# Mutating a nanobody against an ABM domain-containing protein

The target, an ABM domain-containing protein from Enterobacterales: MSDKPILIIASMIAKPGKGDELYEVLQRCVPPSRLEQGNVHYDLYRSVENSDSFLFHETWKNAAAVDLHEAQPHFLTLLKEAGPLLAEAPLINKI

The starting binder, a 122-residue nanobody: QVQLVESGGGLVQAGGSLRLSCAASGSTSGIDPIGWYRQAPGKQRELVAVISSRGRTGYADSVEGRSTISSDNAKNTVYLQLSSLKPEDTAVYYCNALIINIGSPSLFEDYWGQGTQVTVSS

The site is largely helical, running from target Ala63 to Pro84, with Pro90 and Ile92 nearby. It mixes nonpolar side chains with the charged Asp67, Glu70 and Lys80. The binder's framework Tyr37 and Leu47 lie around target Ala71, CDR2 meets Ala63 through Ala71, and CDR3 covers Leu76, Leu79 and Lys80.

Numbering is sequential along each chain and follows no antibody scheme. Every structure and binding outcome here comes from computation rather than experiment. Each mutant is made from, and compared with, the best design so far.

## Phe108→Lys

Basically, Phe108→Lys pushes predicted binding sharply downward. In CDR3, Phe108 rests against target Leu79 and Lys80, whereas the mutant cannot be placed reliably on the target. A positive charge beside Lys80 is plausibly repelled, and it makes a poor partner for leucine.

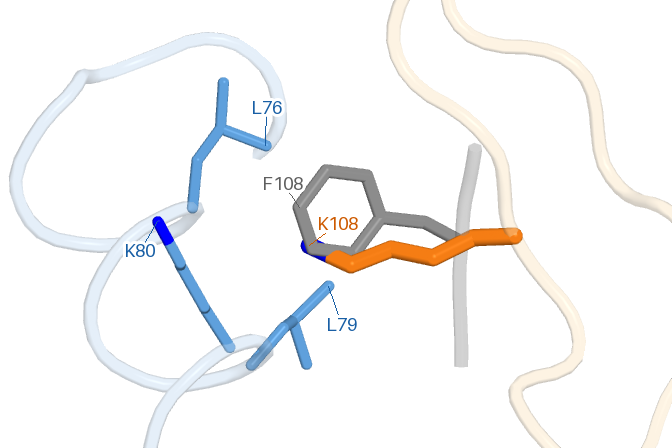
Phe108→Lys, overlaid on the earlier pose near Leu76, Leu79 and Lys80, with the old side chain gray, the new one orange and target residues blue. These views use one predicted model apiece and draw its polar contacts as dashes; only those that persist from model to model count as bonds in the text.

## Val50→Ala

In the Val50→Ala mutant, the modelled interaction is greatly weakened. Val50 of CDR2 nestles against target Asp67, Leu68 and Ala71, and with alanine no dependable binding mode emerges. The shorter side chain probably leaves a gap against this helix.

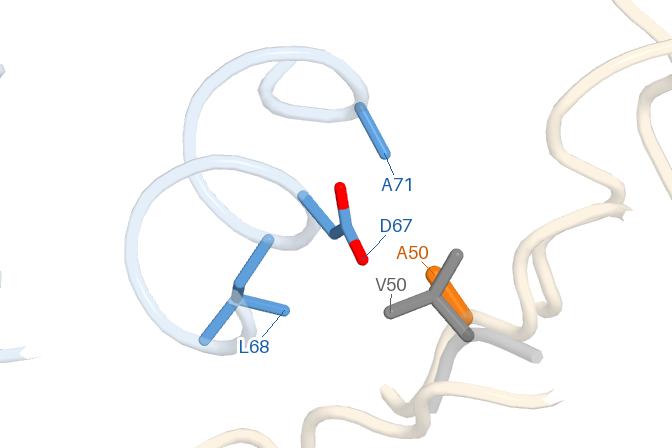
Val50→Ala beside target Asp67, Leu68 and Ala71.

## Phe108→Val

Phe108→Val is predicted to be highly beneficial for binding. Valine keeps the contacts with target Leu79 and Lys80, and binder Asp110 gains a salt bridge to Lys80. A smaller nonpolar residue may let the loop settle so that these charges meet. This mutant becomes the best design so far.

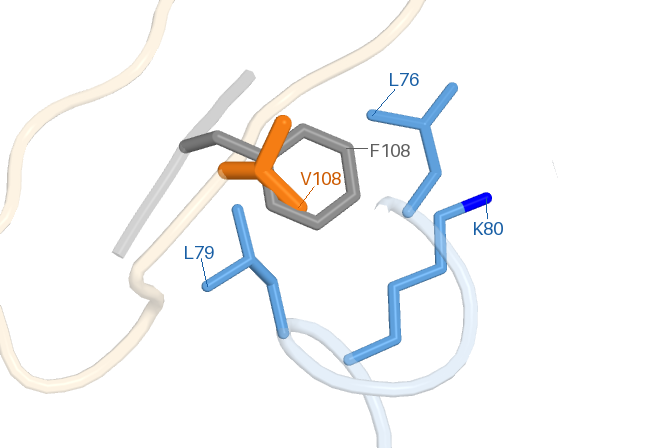
Phe108→Val beside target Leu76, Leu79 and Lys80.

## Thr57→Val and Ile102→Val

Together, Thr57→Val and Ile102→Val leave predicted binding about where it was. Position 57 in CDR2 only grazes target Ala64 with either residue. In CDR3, shortening Ile102 removes its contact with target Ile92, which suggests that this contact contributes little. Neither mutation is kept.

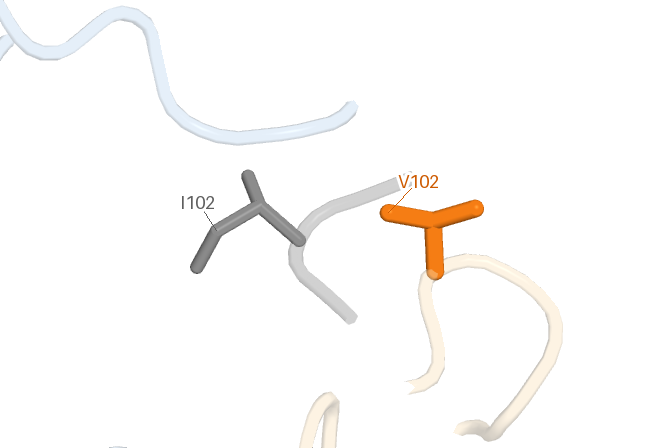
Ile102→Val, with the earlier binder overlaid on the new pose and no target residue near enough to draw.

## Pro33→Lys

With Pro33→Lys, the modelled interaction is strengthened. Pro33 in CDR1 has no lasting contact with the target, but lysine lies against Asp67 and Glu70 and forms salt bridges with both. Binder Leu98 also picks up target Ala71. A long, positive side chain appears well matched to this acidic pair, and Lys33 is carried forward.

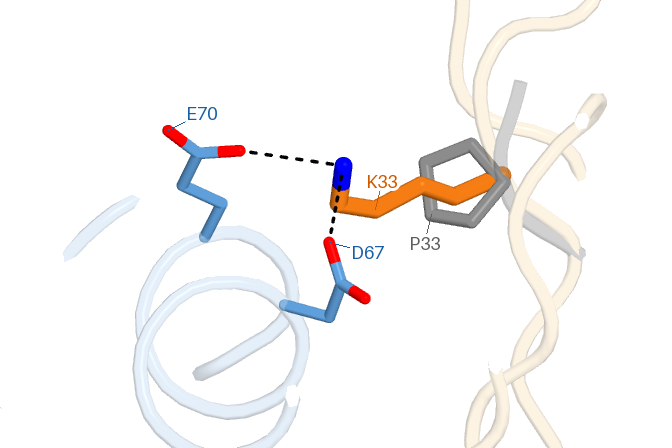
Pro33→Lys beside target Asp67 and Glu70.

## Leu98→Asp and Ile102→Val

Leu98→Asp with Ile102→Val is expected to be very detrimental to binding. Leu98 in CDR3 sits against target Ala71 and Leu76, while aspartate only brushes Glu70 and Leu76. Val102 loosens the contact with Pro90 and loses Ile92. Binder Lys33 gives up both salt bridges, though it gains contact with Ala71 and a hydrogen bond to the Glu70 backbone.

Since Val102 was tolerated earlier, the likelier culprit is Asp98, which puts a negative charge on a nonpolar patch near Glu70.

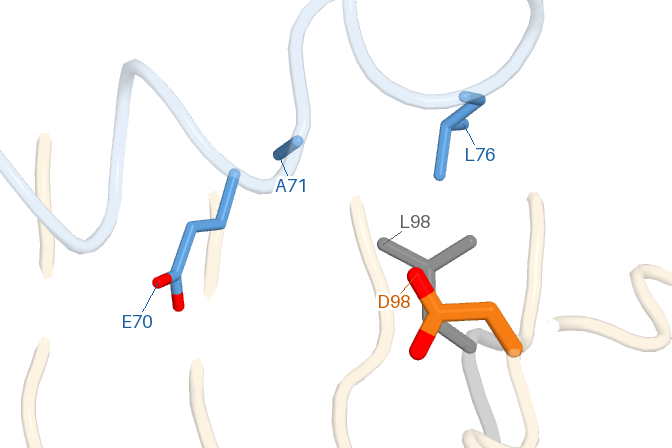
Leu98→Asp beside target Glu70, Ala71 and Leu76.

## Gly58→Phe and Pro105→Tyr

Gly58→Phe and Pro105→Tyr together drive predicted binding far downward. In CDR2, Phe58 presses on target Ala64, Asp67 and Leu68, where glycine made little contact, but binder Val50 loses Asp67. In CDR3, Tyr105 skims Gly83 and Pro84, scarcely more than proline did. Crowding near Val50 or a reshaped CDR3 could be responsible, and this mutant cannot separate the two.

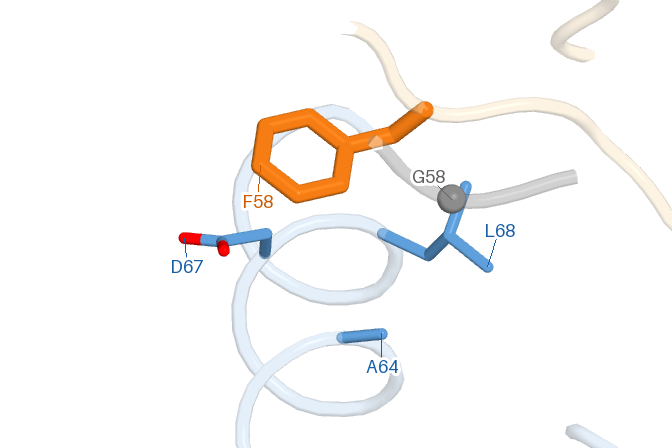
Gly58→Phe beside target Ala64, Asp67 and Leu68.

## Leu107→Arg

In the Leu107→Arg mutant, the computed interaction is much weaker. Leu107 of CDR3 fits against target Leu79, Gly83 and Pro90, whereas arginine finds no stable partner. Binder Tyr37 also loses Pro73, and binder Ile102 loses Ile92. The leucine seems to be a hydrophobic anchor that a charged side chain cannot replace.

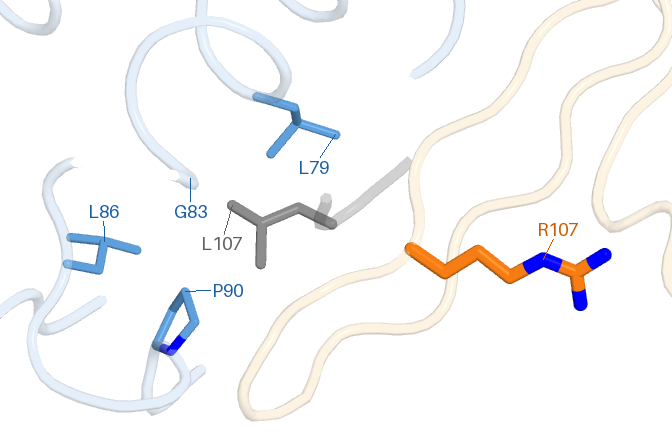
Leu107→Arg near target Leu79, Gly83, Leu86 and Pro90.

## Arg56→Ser and Tyr59→Asp

Arg56→Ser with Tyr59→Asp, both in CDR2, is predicted to be roughly neutral for binding. Arg56 touches target Ala63 and forms a salt bridge with Asp67, and serine offers a hydrogen bond to Asp67 instead. Position 59 hardly reaches Leu68 either way, and binder Ile102 slips off Ile92. The hydrogen bond may compensate for the salt bridge, but the pair is not kept.

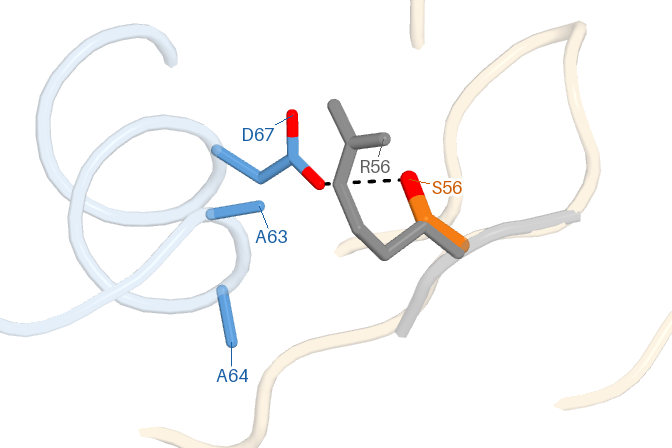
Arg56→Ser near target Ala63, Ala64 and Asp67.

## Ile100→Phe and Ile102→Tyr

Basically, Ile100→Phe and Ile102→Tyr push predicted binding upward. Ile100 in CDR3 only grazes target Glu70 and Leu79, while phenylalanine lies against both. Tyr102 keeps Pro90 and Ile92 and adds Leu79. Binder Lys33 loses its packing against Asp67 but retains the salt bridge.

The larger rings plausibly fill the space around Leu79, although neither can take sole credit. Both join the best design so far.

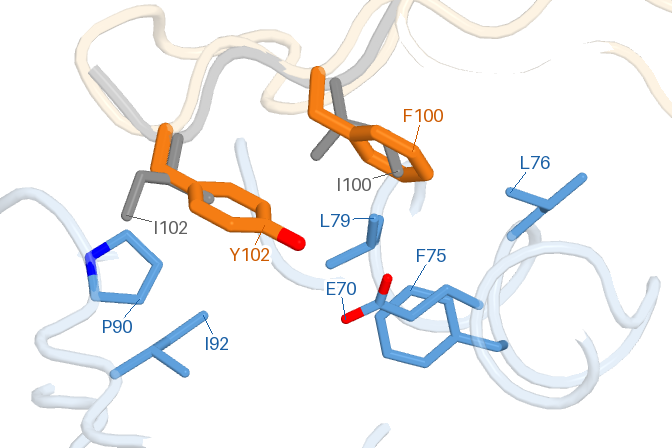
Ile100→Phe and Ile102→Tyr among target Glu70, Phe75, Leu76, Leu79, Pro90 and Ile92.

## Val50→Arg and Arg56→Leu

With Val50→Arg and Arg56→Leu, the modelled interaction is severely weakened. Arg50 keeps valine's contacts and adds a salt bridge and a backbone hydrogen bond to target Asp67. Leu56 gives up Ala63 and Asp67 and touches Met1. Binder Tyr37 loses its packing on Ala71, while binder Asp110 gains packing on Lys80.

The contacts alone do not explain so large a drop. Arginine may be too bulky and polar for valine's place.

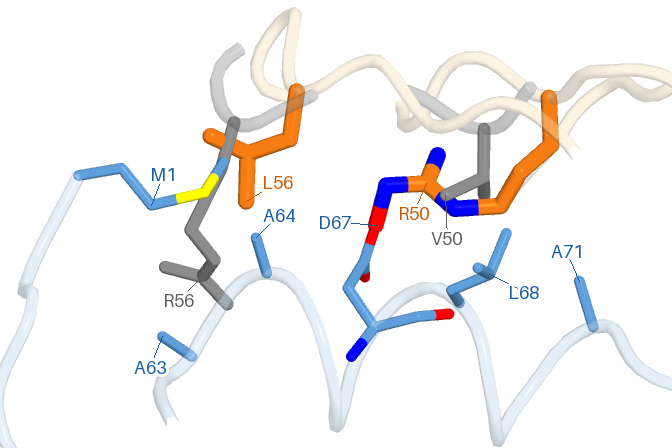
Val50→Arg and Arg56→Leu near target Met1, Ala63, Ala64, Asp67, Leu68 and Ala71.

## Lys33→Leu and Gly58→Asn

Lys33→Leu with Gly58→Asn is likely neutral for predicted binding. Leucine lies against target Asp67 and Glu70 but cannot form lysine's salt bridges. Asn58 contacts Ala64 and Leu68 and hydrogen-bonds to the Ala64 backbone, and binder Arg56 also gains Ala64. These gains may offset the lost charge, or simply reaching the helix may be much of what position 33 contributes. Lys33 and Gly58 stay.

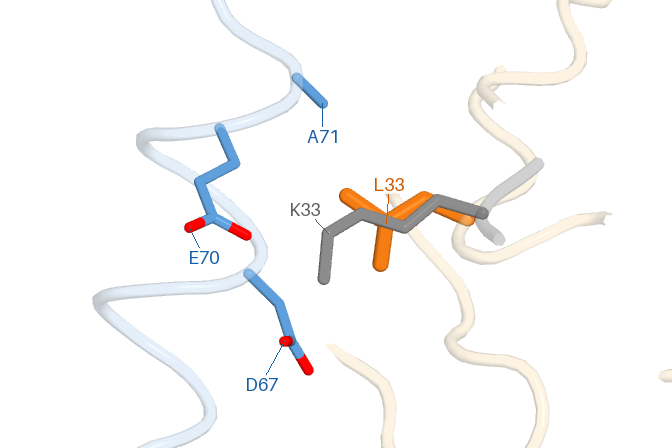
Lys33→Leu beside target Asp67, Glu70 and Ala71.

## Arg56→Gln and Phe100→Leu

Arg56→Gln and Phe100→Leu together move predicted binding downward. Gln56 makes only glancing contact with target Ala63 and Asp67, with no salt bridge, and Leu100 largely falls short of Glu70 and Leu79. Either loss could matter, since glutamine lacks the hydrogen bond that serine supplied and leucine lacks the ring's reach.

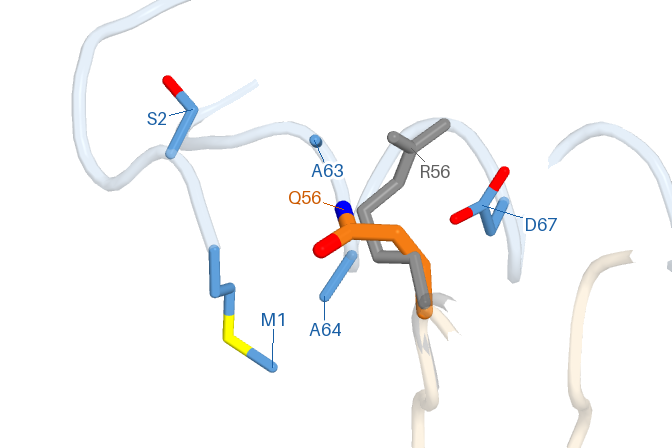
Arg56→Gln near target Met1, Ser2, Ala63, Ala64 and Asp67.

## Tyr102→Leu

In the Tyr102→Leu mutant, the computed interaction is essentially preserved. Leucine keeps target Ile92 but lets go of Leu79 and Pro90, while binder framework Asp61 gains a hydrogen bond to target Gln37. A ring at 102 thus seems dispensable, hinting that Phe100 supplied more of the earlier joint gain. Tyr102 stays.

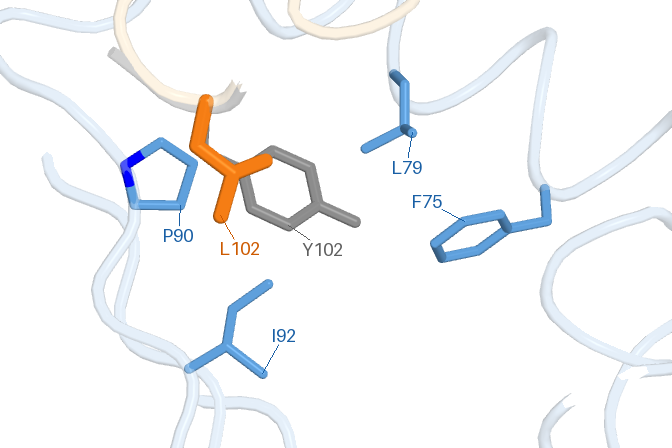
Tyr102→Leu near target Phe75, Leu79, Pro90 and Ile92.

## Tyr102→Trp

Tyr102→Trp is also expected to be about neutral for binding. Tryptophan covers target Leu79 and Ile92 but loses Pro90, and binder Tyr37 no longer packs against Ala71. This position appears to accept hydrophobic side chains of quite different sizes without rewarding extra bulk, and the mutation is not kept.

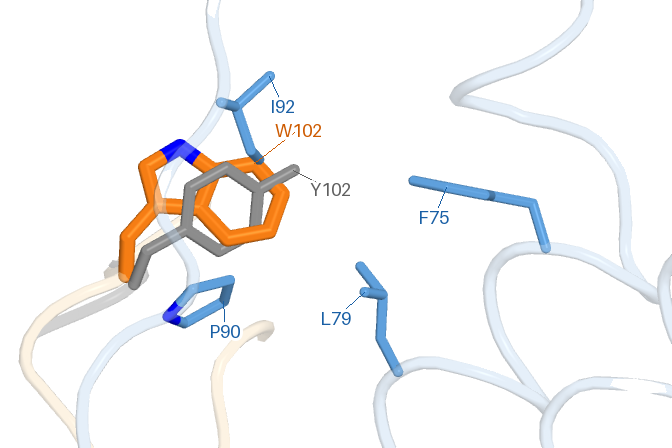
Tyr102→Trp near target Phe75, Leu79, Pro90 and Ile92.

## Leu107→Glu

Leu107→Glu pushes predicted binding downward. Glutamate holds none of leucine's contacts with target Leu79, Gly83 and Pro90, and a new contact between binder Ser106 and Pro90 does not make up for them. Both charges have now fared worse here, which points to the loss of nonpolar packing as the shared cause.

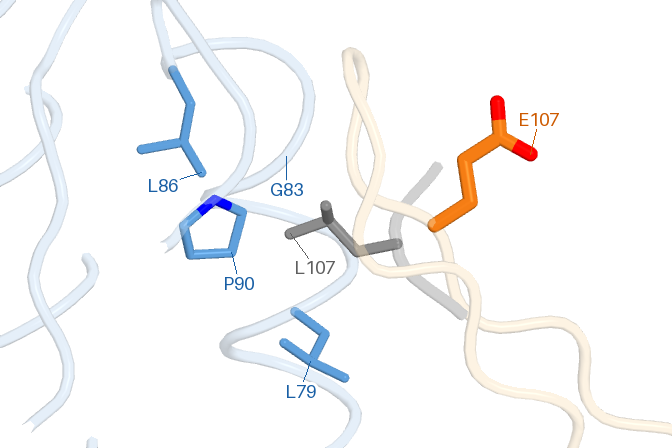
Leu107→Glu near target Leu79, Gly83, Leu86 and Pro90.

## The resulting design

The best design overall carries Pro33→Lys, Ile100→Phe, Ile102→Tyr and Phe108→Val. It is predicted to bind far better than the starting nanobody, and its interface is modelled with confidence.

Its sequence: QVQLVESGGGLVQAGGSLRLSCAASGSTSGIDKIGWYRQAPGKQRELVAVISSRGRTGYADSVEGRSTISSDNAKNTVYLQLSSLKPEDTAVYYCNALIFNYGSPSLVEDYWGQGTQVTVSS

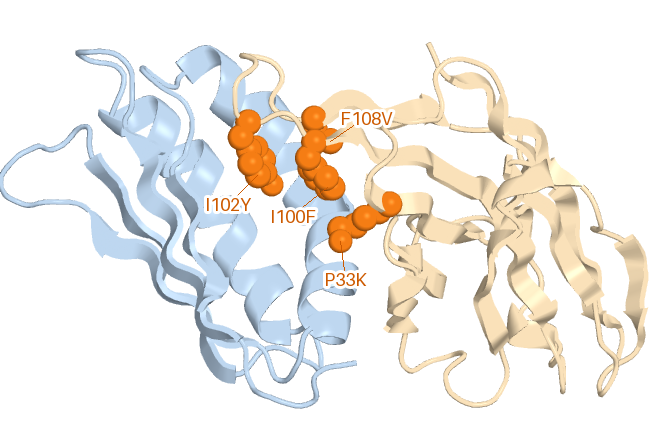
The final complex, with the target pale blue, the binder pale orange and the side chains that differ from the start as orange spheres.

## What this target wants from a binder

The predictions favor well-fitted nonpolar side chains along the target's helical surface. Binder Val50 meets Leu68 and Ala71, Leu98 meets Ala71 and Leu76, and Leu107 covers Leu79, Gly83 and Pro90. Framework Tyr37 and Leu47 also sit around Ala71, though neither was varied.

Around target Leu79, the predictions favor a compact valine at binder position 108 and probably an aromatic ring at 100. Position 102 is permissive, with tyrosine, leucine and tryptophan faring alike.

Charges are favored where they find partners: binder Lys33 with target Asp67 and Glu70, Arg56 with Asp67, and Asp110 with Lys80. Those at 33 and 56 appear replaceable, at least in mutants that make other polar contacts.

The models argue against shrinking Val50 and against a charge at 107 or a lysine at 108. Paired mutations also cast doubt on Arg50, Asp98 and the bulky combination of Phe58 with Tyr105. Added contacts do not guarantee better predicted binding, so each side chain should suit both the space and the chemistry it faces.